Side-chain replacements in a nanobody against ketohydroxyglutarate aldolase

The target was ketohydroxyglutarate aldolase from Leptolyngbyaceae, possibly a single domain of it: MANLKVLVSVRDDYQERLPEVAQKLQTAGMQVDQWLVEIGVITGAIAAESISALSQIEGVADIELAEEYQLAPPESDLQ

The starting nanobody, numbered sequentially along the chain as was the target: QVQLVESGGRLVQTGGSLRLSCAASGDIFSVYIYGWFRQAPGKEREFVAAILVRSGRLYYADSVAGRFTISRDNAKNTVALQMNSLKPEDTAIYYCAALVNLDSTEGYDYWGQGTQVTVSS

Predicted complex (target, then binder):
């Protein structure tokens, strides 16, 4: 299980409701780290298997993931 | 570690145009958002424009929308702000900023030293 850093863009018509969207993201498993209120962007981290739930949240326009080397799946990590 | 250096600020007349450039160096492949901010004497720093690196989404403050254009040149690692139809109210020090750490809690991570733009009437 790996946490991925994420950037969530909020819909223009939800800009006045950023705290509400942020709370829903947290309930879905996102660690919300900050809000960039001028552009309606919320950043943080989430477990990889929980990412799809974020896209279903009312007010979410887009989700970007951090680019980083992915760890091998557990069964391929032989240490 | 990202270093940002703004350039292009100068004196221009009302109605004129000016292009600012921000040269980015260091761990630039980690940058998610480039932004332009400005601060006039005696005022708080205010948002001007931003570009999301991966999606290309563009954002502008209401006060500059339709007059300013933010863009990025990947080959030169630069972020530009094209400023048209300049007004005396646009007089400020303009700062380039970069967000690298998506789990930061204190806004943009790196800032340039600023470049002065002065618009005369």
């Amino acid at each position: 299980m790996a946490n991925l850093k994420v950037l969530v863009s909020v819909r223009d018509d939800y800009q006045e409701r950023l705290p509400e969207v942020a709370q829903k993201l947290q309930t879905a498993g996102m660690q919300v780290d900050q809000w960039l209120v001028e552009i309606g962007v919320i950043t943080g981290a989430i477990a990889a298997e929980s990412i799809s739930a974020l896209s279903q949240i009312e007010g979410v326009a887009d989700i970007e993931l951090a680019e980083e080397y992915q760890l091998a799946p557990p069964e391929s990590d032989l240490q | 570690q990202v270093q940002l250096v703004e350039s292009g600020g100068r004196l221009v007349q009302t109605g004129g145009s000016l292009r600012l450039s921000c040269a980015a160096s260091g761990d630039i492949f980690s940058v998610y958002i480039y932004g332009w901010f400005r601060q006039a004497p005696g005022k708080e720093r205010e948002f001007v424009a931003a570009i999301l690196v991966r999606s290309g989404r563009l954002y502008y403050a209401d006060s500059v929308a339709g007059r300013f254009t933010i863009s990025r040149d990947n080959a030169k690692n630069t972020v530009a702000l094209q400023m048209n139809s300049l007004k005396p109210e646009d007089t400020a020090i303009y700062y380039c900023a970069a967000l690298v750490n998506l789990d930061s809690t204190e806004g943009y991570d790196y800032w340039g030293q600023g470049t002065q733009v002065t618009v005369s009437s």

All structures and changes in binding described here came from computation, not from experiment.

1. The first candidate carried S104H in the nanobody's CDR3, where Ser104 made a backbone hydrogen bond to target Gln34. The replacement was predicted to stabilize the complex, and this candidate became the reference, the design on which further replacements were made. His104 kept the same bond, while binder Leu102 lost its packing against target Thr43. These contacts did not explain the gain.

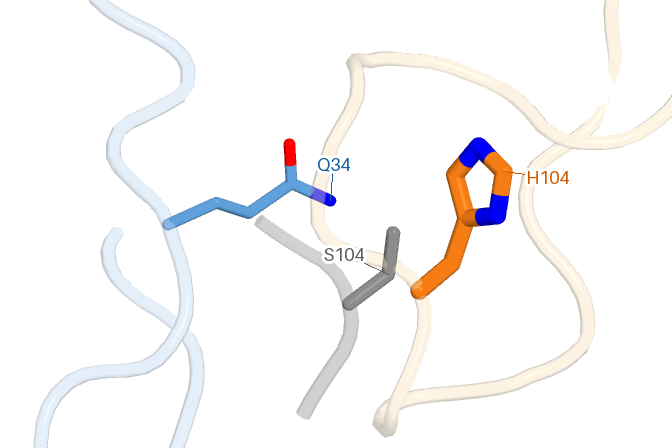
S104H beside target Gln34, with the old side chain in gray, the new one in orange and target residues in blue. Each close-up shows one of several predicted models, with close polar atoms joined by dashes; the text goes by what most predictions agree on, which may be fewer bonds.

2. D103Y+E106L+Y108M altered CDR3. Asp103 had formed a salt bridge with target Lys5 while lying near the like-charged Asp33, Glu106 had grazed target Gln34, and Tyr108 had rested against target Leu36. The set was predicted to destabilize the complex greatly and was discarded. Tyr103 packed against Asp33, but Leu106 and Met108 found no lasting partner, and binder His104 lost its bond to Gln34. Relief of the charge repulsion apparently could not make up for these losses and that of the salt bridge.

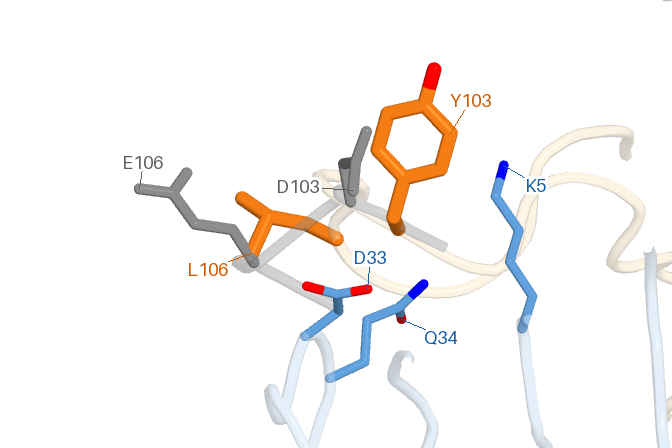
D103Y and E106L with target Lys5, Asp33 and Gln34.

3. S30K+L52V+S55A spanned CDR1 and CDR2. Ser30 had no steady contact, Leu52 brushed target Leu7, Ser9, Ile39, Val41 and Glu64, and Ser55 lightly touched target Asp62 and Glu64. Predicted to stabilize the complex, the candidate became the reference. Lys30 formed a salt bridge with Glu64 and lay against target Glu67, while the smaller Val52 and Ala55 withdrew from Glu64. Binder Arg54 gained a salt bridge to Asp62, and Tyr32 gained packing on Leu7 and Glu64. Better pairing with this acidic strand was a plausible cause, though no replacement could be credited alone.

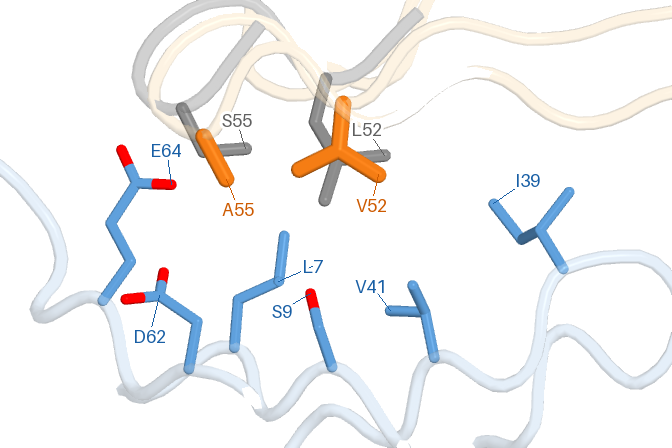
L52V and S55A with target Leu7, Ser9, Ile39, Val41, Asp62 and Glu64.

4. In R54K+L99S+G107I, the first replacement fell in CDR2, where Arg54 paired with target Asp62 and Glu64 and hydrogen-bonded to the Ile63 backbone. In CDR3, Leu99 skimmed target Gln34, Leu36 and Thr43, and the Gly107 backbone bonded to Gln34. A large destabilization was predicted, and the reference stood. Lys54 kept the Asp62 and Ile63 interactions, Ser99 lost contact, and Ile107 traded the backbone bond for packing on Leu36 and Thr43. Binder Asp103 also lost target Lys5, suggesting that a branched residue in place of glycine may have reshaped the loop.

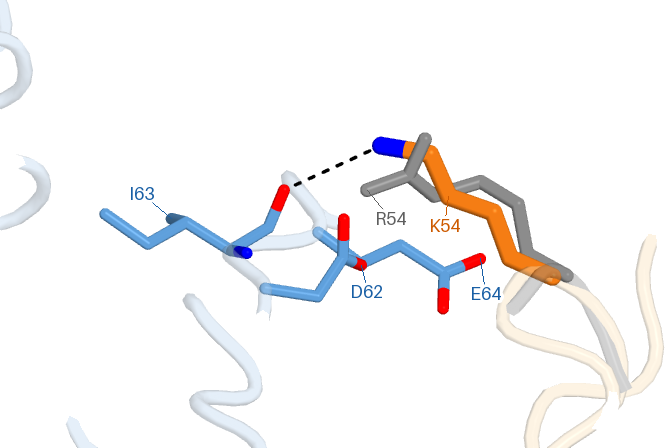
R54K with target Asp62, Ile63 and Glu64.

5. V52F enlarged a CDR2 residue that lay in light contact with target Leu7, Ser9, Ile39 and Val41. It was predicted to destabilize the complex severely and was not kept. Phe52 did pack against Ile39 and Val41, but the salt bridges from binder Lys30 and Arg54 to target Glu64 and Asp62, respectively, disappeared, as did the contact of binder Ile33 with Leu7. The ring probably acted as a wedge, improving local packing at its neighbors' expense.

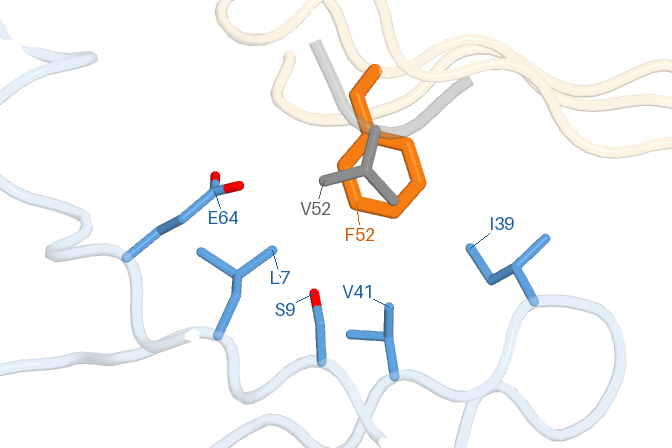
V52F with target Leu7, Ser9, Ile39, Val41 and Glu64.

6. I33Y+H104S replaced CDR1 Ile33, which sat on target Leu7, Ile39 and Val41, and restored serine at the CDR3 position whose backbone bonded to target Gln34. The pair was predicted to be strongly destabilizing and was set aside. Tyr33 reached target Leu36 in place of Val41, and Ser104 kept the backbone bond. Binder Lys30 lost its bridge to target Glu64, and Arg54 its links to target Asp62 and Ile63. Since candidate 1 had favored histidine, the reversion may have contributed, and the tyrosine could not be judged separately.

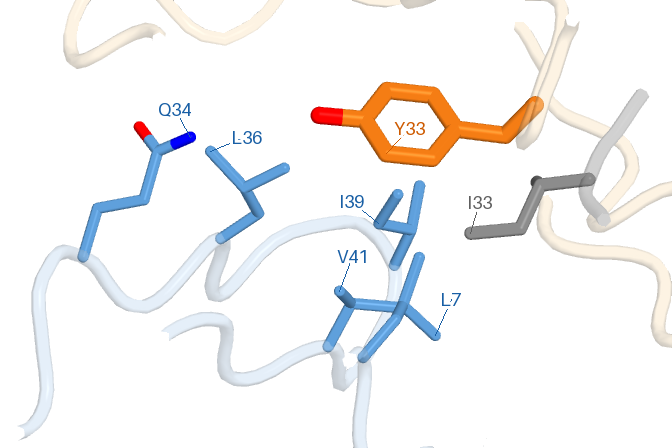
I33Y with target Leu7, Gln34, Leu36, Ile39 and Val41.

7. F29Y added a hydroxyl to a CDR1 ring that packed against target Tyr69. The prediction was a less stable complex, so the reference was retained. Tyr29 left Tyr69 and only grazed target Glu67, and its neighbor Lys30 lost the salt bridge to target Glu64. Accommodating the hydroxyl may have shifted this part of the loop.

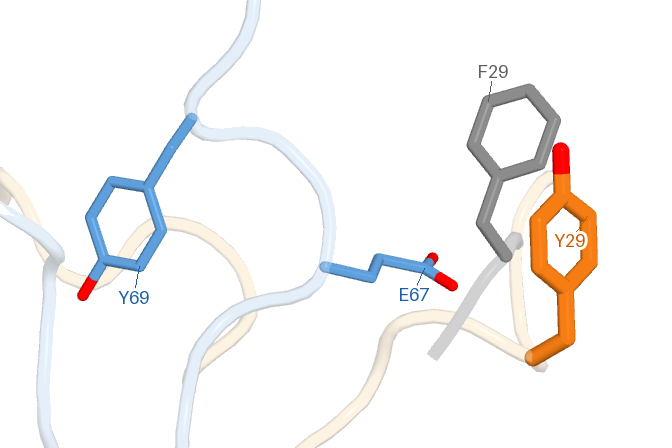
F29Y with target Glu67 and Tyr69.

8. K30R+Y32F+L99F came next. Lys30 had paired with target Glu64 and touched Glu67; Tyr32 had packed against target Leu7, Glu64 and Ala66 and hydrogen-bonded to the Glu67 backbone; Leu99 had only skimmed the target. Together the replacements were predicted to destabilize the complex markedly, and none was adopted. Arg30 held no steady contact, and Phe32, lacking the hydroxyl, retained only Leu7 and Ala66. Phe99 packed against target Leu7, Leu36 and Thr43, but this added nonpolar contact seemed a poor exchange for the polar interactions of CDR1.

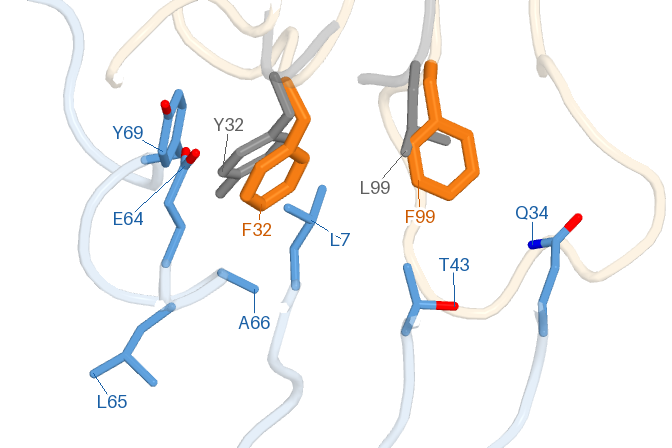
Y32F and L99F with target Leu7, Gln34, Thr43, Glu64, Ala66 and Tyr69.

9. R54K was tested alone, replacing the arginine that engaged target Asp62, Ile63 and Glu64. Predicted stability was essentially unchanged, and the reference kept Arg54. Lys54 packed against Glu64 without the salt bridges or the hydrogen bond, so a long, positive side chain appeared sufficient even without those specific pairings. The result also pointed to L99S, G107I or the combination as the source of the loss in candidate 4.

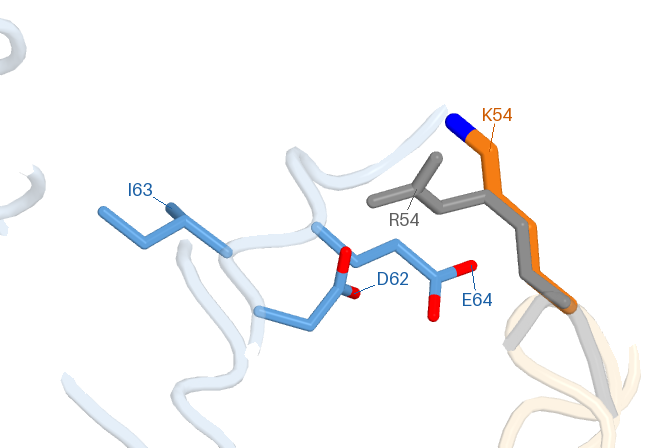
R54K with target Asp62, Ile63 and Glu64.

10. Y32P+Y59F+Y108L replaced a tyrosine in each CDR. Tyr32 had spanned target Leu7, Glu64, Ala66 and Glu67, Tyr59 had lain on target Ile39, and Tyr108 on target Leu36. The complex was predicted to be far less stable, and the candidate was dropped. Pro32 touched only target Tyr69, Phe59 packed against Ile39 and target Gly40, and Leu108 scarcely reached Leu36. Binder Lys30 and Arg54 lost their bridges to Glu64 and target Asp62, respectively. A proline-induced change in CDR1 was a possible cause, though it was not isolated.

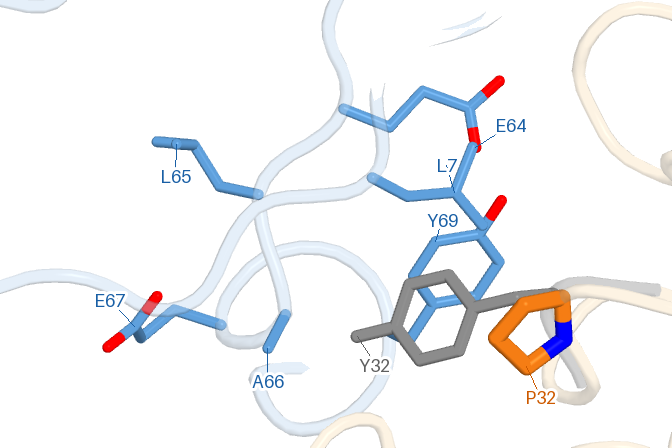
Y32P with target Leu7, Glu64, Ala66, Glu67 and Tyr69.

11. I28Y+I33Y changed CDR1 at Ile28, which had no steady target contact, and at Ile33, which covered target Leu7, Ile39 and Val41. The pair was predicted to stabilize the complex and became the reference. Tyr28 remained out of contact, while Tyr33 packed against Leu7, Ile39 and target Leu36, and binder Tyr59 gained contact with target Gln15 and Glu38. The larger ring at position 33 may have fitted this hydrophobic patch better. The contrast with candidate 6 suggested that its effect depended on the accompanying residues, perhaps His104.

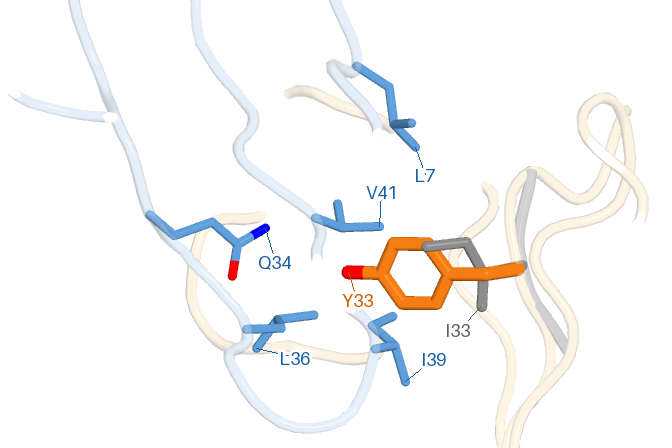
I33Y with target Leu7, Gln34, Leu36, Ile39 and Val41.

12. R57I replaced a CDR2 arginine that formed a salt bridge with target Asp12 and a hydrogen bond to the Val10 backbone. This was predicted to destabilize the complex, and Arg57 stayed. Ile57 merely brushed target Ser9. A shorter, nonpolar side chain could supply neither the charge nor the hydrogen-bond donor, which probably accounted for the loss.

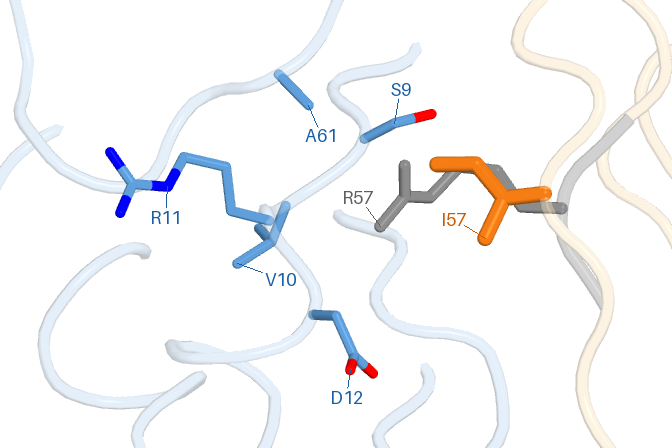
R57I with target Ser9, Val10, Arg11, Asp12 and Ala61.

13. Y32K+Y59E+G107I touched all the CDRs. Tyr32 had contacted target Leu7, Glu64, Ala66 and Glu67; Tyr59 had packed against target Gln15, Glu38 and Ile39 and bonded to the Ile39 backbone; Gly107 had bonded to target Gln34. A steep fall in predicted stability left the reference in place. Lys32 bonded to target backbone nearby and paired with Glu64, but left Leu7, and binder Lys30 lost Glu64. Glu59 brought negative charge near target Asp12. Ile107 packed against target Leu36, while both it and binder His104 lost their bonds to Gln34. Any of these disruptions could have outweighed the new interactions.

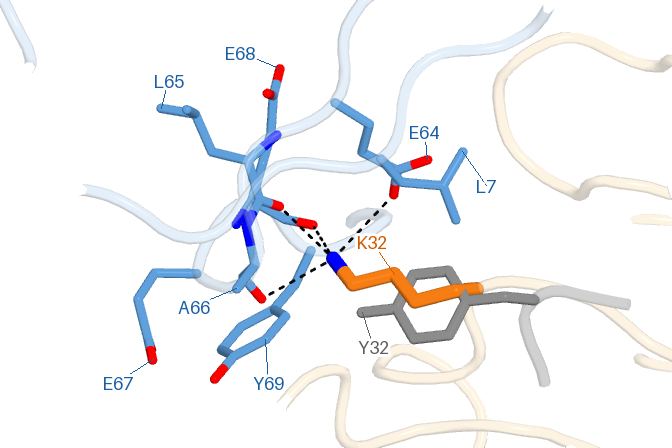
Y32K with target Leu7, Glu64, Leu65, Ala66, Glu67 and Glu68.

14. Y28T+Y33I+T105D replaced the noncontacting Tyr28, the Tyr33 that covered target Leu7, Leu36 and Ile39, and CDR3 Thr105, which rested on target Asp33. The candidate was predicted to destabilize the complex and went no further. Thr28 made no steady contact, Ile33 returned from Leu36 to target Val41, and binder Tyr59 lost target Gln15 and Glu38. Asp105 only grazed Asp33 and target Gln34. Either the loss of the ring at position 33 or the placement of a carboxylate near Asp33 might have been responsible.

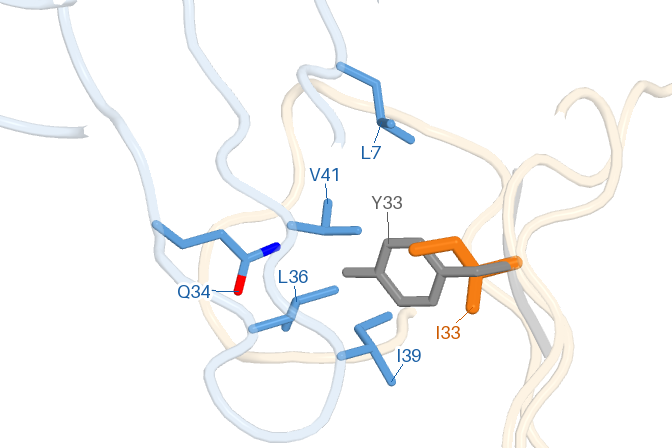
Y33I with target Leu7, Gln34, Leu36, Ile39 and Val41.

15. K30A+L102F+E106F removed the lysine that paired with target Glu64, enlarged the CDR3 leucine seated on target Lys5, Val6, Leu7 and Ala66, and replaced a glutamate that brushed target Gln34. The set was predicted to be greatly destabilizing and was rejected. No reliable binding arrangement emerged, so new contacts could not be assigned. Loss of the salt bridge and crowding at position 102 were both plausible causes.

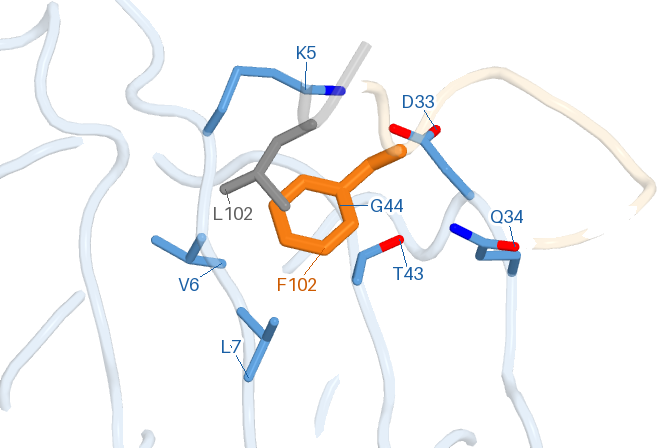
L102F, laid onto the reference pose, with target Lys5, Val6, Leu7, Asp33, Gln34 and Thr43.

16. Y32N by itself replaced the ring that lay on target Leu7, Glu64 and Ala66 and bonded to the Glu67 backbone. It was predicted to destabilize the complex sharply, and Tyr32 was retained. The nanobody could no longer be placed with confidence. Together with the phenylalanine, proline and lysine candidates, which had included other replacements, this suggested that the site needed both a broad packing surface and a hydrogen-bonding tip.

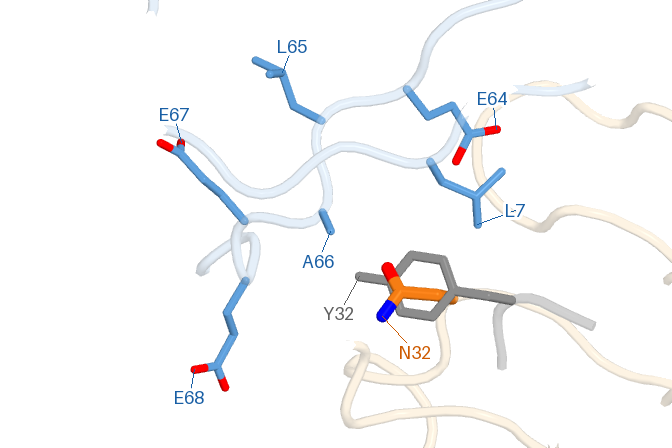
Y32N with target Leu7, Glu64, Leu65, Ala66, Glu67 and Glu68.

17. R54G removed the side chain that paired with target Asp62, bonded to the Ile63 backbone and lay along Glu64. A much less stable complex was predicted, and the reference was unchanged. The modelled position of the nanobody was too uncertain to give contacts. Because lysine had been tolerated here, the loss probably reflected missing length or positive charge, or the added flexibility of glycine, more than any bond unique to arginine.

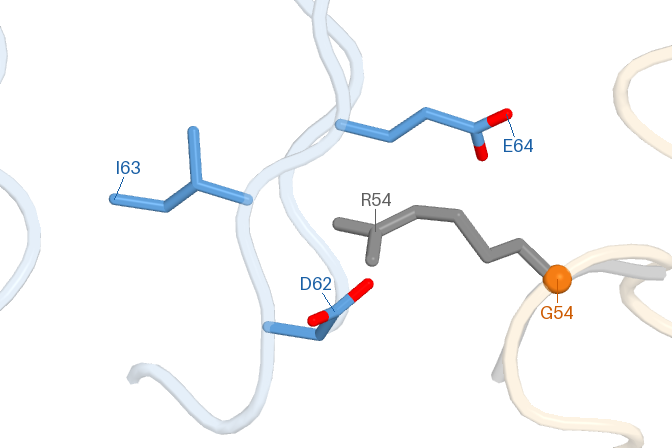
R54G, laid onto the reference pose, with target Asp62, Ile63 and Glu64.

18. Y28N replaced a CDR1 tyrosine with no steady target contact. It was predicted to leave stability about the same and was not carried forward. Asn28 likewise stayed clear of the target. This tolerance supported the inference that Tyr33 had contributed more than Tyr28 to the gain in candidate 11.

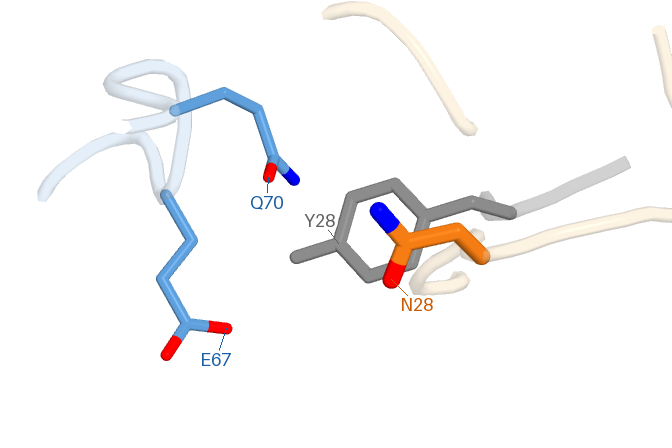
Y28N with target Glu67 and Gln70.

19. T105D+E106R altered adjacent CDR3 residues, of which Thr105 rested on target Asp33 and Glu106 lightly touched target Gln34. The pair was predicted to destabilize the complex heavily and was discarded. Arg106 made a backbone hydrogen bond to Gln34, but Asp105 left Asp33, and binder Tyr59 lost target Gln15. As in candidate 14, repulsion between the aspartates may have contributed, although T105D was never tested alone.

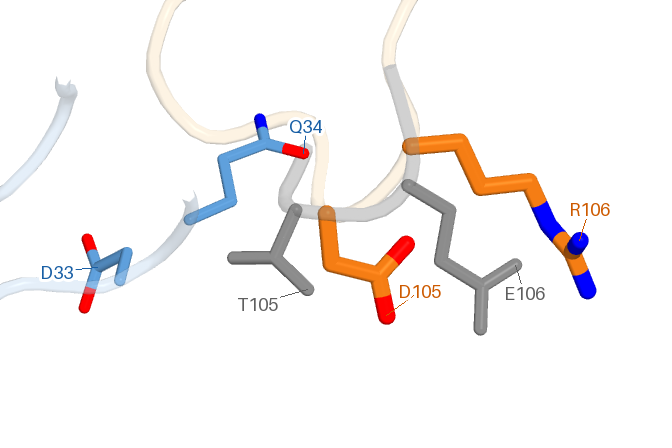
T105D and E106R with target Asp33 and Gln34.

The best design overall was candidate 11, which carried I28Y+S30K+I33Y+L52V+S55A+S104H. Its complex was modelled with confidence and predicted to be far more stable than that of the starting nanobody.

Its sequence was: QVQLVESGGRLVQTGGSLRLSCAASGDYFKVYYYGWFRQAPGKEREFVAAIVVRAGRLYYADSVAGRFTISRDNAKNTVALQMNSLKPEDTAIYYCAALVNLDHTEGYDYWGQGTQVTVSS

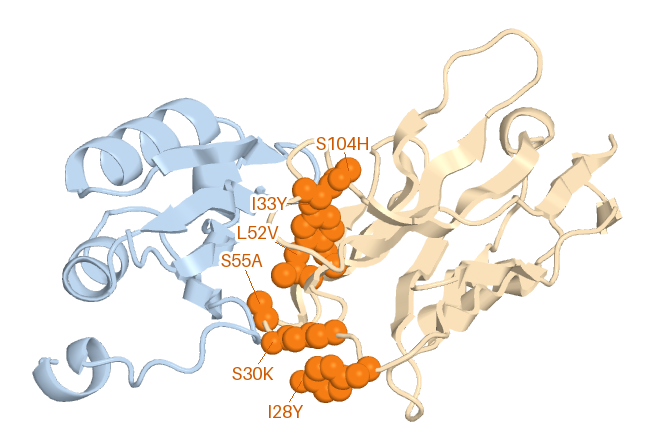
The whole final complex, with the target in pale blue, the nanobody in pale orange and side chains that differ from the start as orange spheres.

The predictions favored a binder that covered the target's hydrophobic patch and met the surrounding acids with positive charge. Binder Tyr32, Tyr33 and Leu102 converged on target Leu7, while Tyr33, Phe47, Ala50 and Tyr59 gathered around target Ile39. Position 32 favored tyrosine, with its ring and hydroxyl, and position 33 appeared to favor tyrosine when His104 was present. Long, basic side chains suited the acidic sites: Lys30 at target Glu64, arginine or lysine at position 54 near target Asp62 and Glu64, and Arg57 at target Asp12. In CDR3, the favored design paired Asp103 with target Lys5, rested Thr105 on target Asp33, and bonded the backbones of His104 and Gly107 to target Gln34. Position 28 tolerated change.

Among single replacements, the predictions disfavored a bulky ring at position 52, an added hydroxyl at 29, asparagine at 32, glycine at 54 and isoleucine at 57. Evidence from combined replacements also argued, less firmly, against acids at 59 or 105 and a branched residue at 107. Added local packing was generally not favored when it came at the cost of neighboring salt bridges or backbone hydrogen bonds.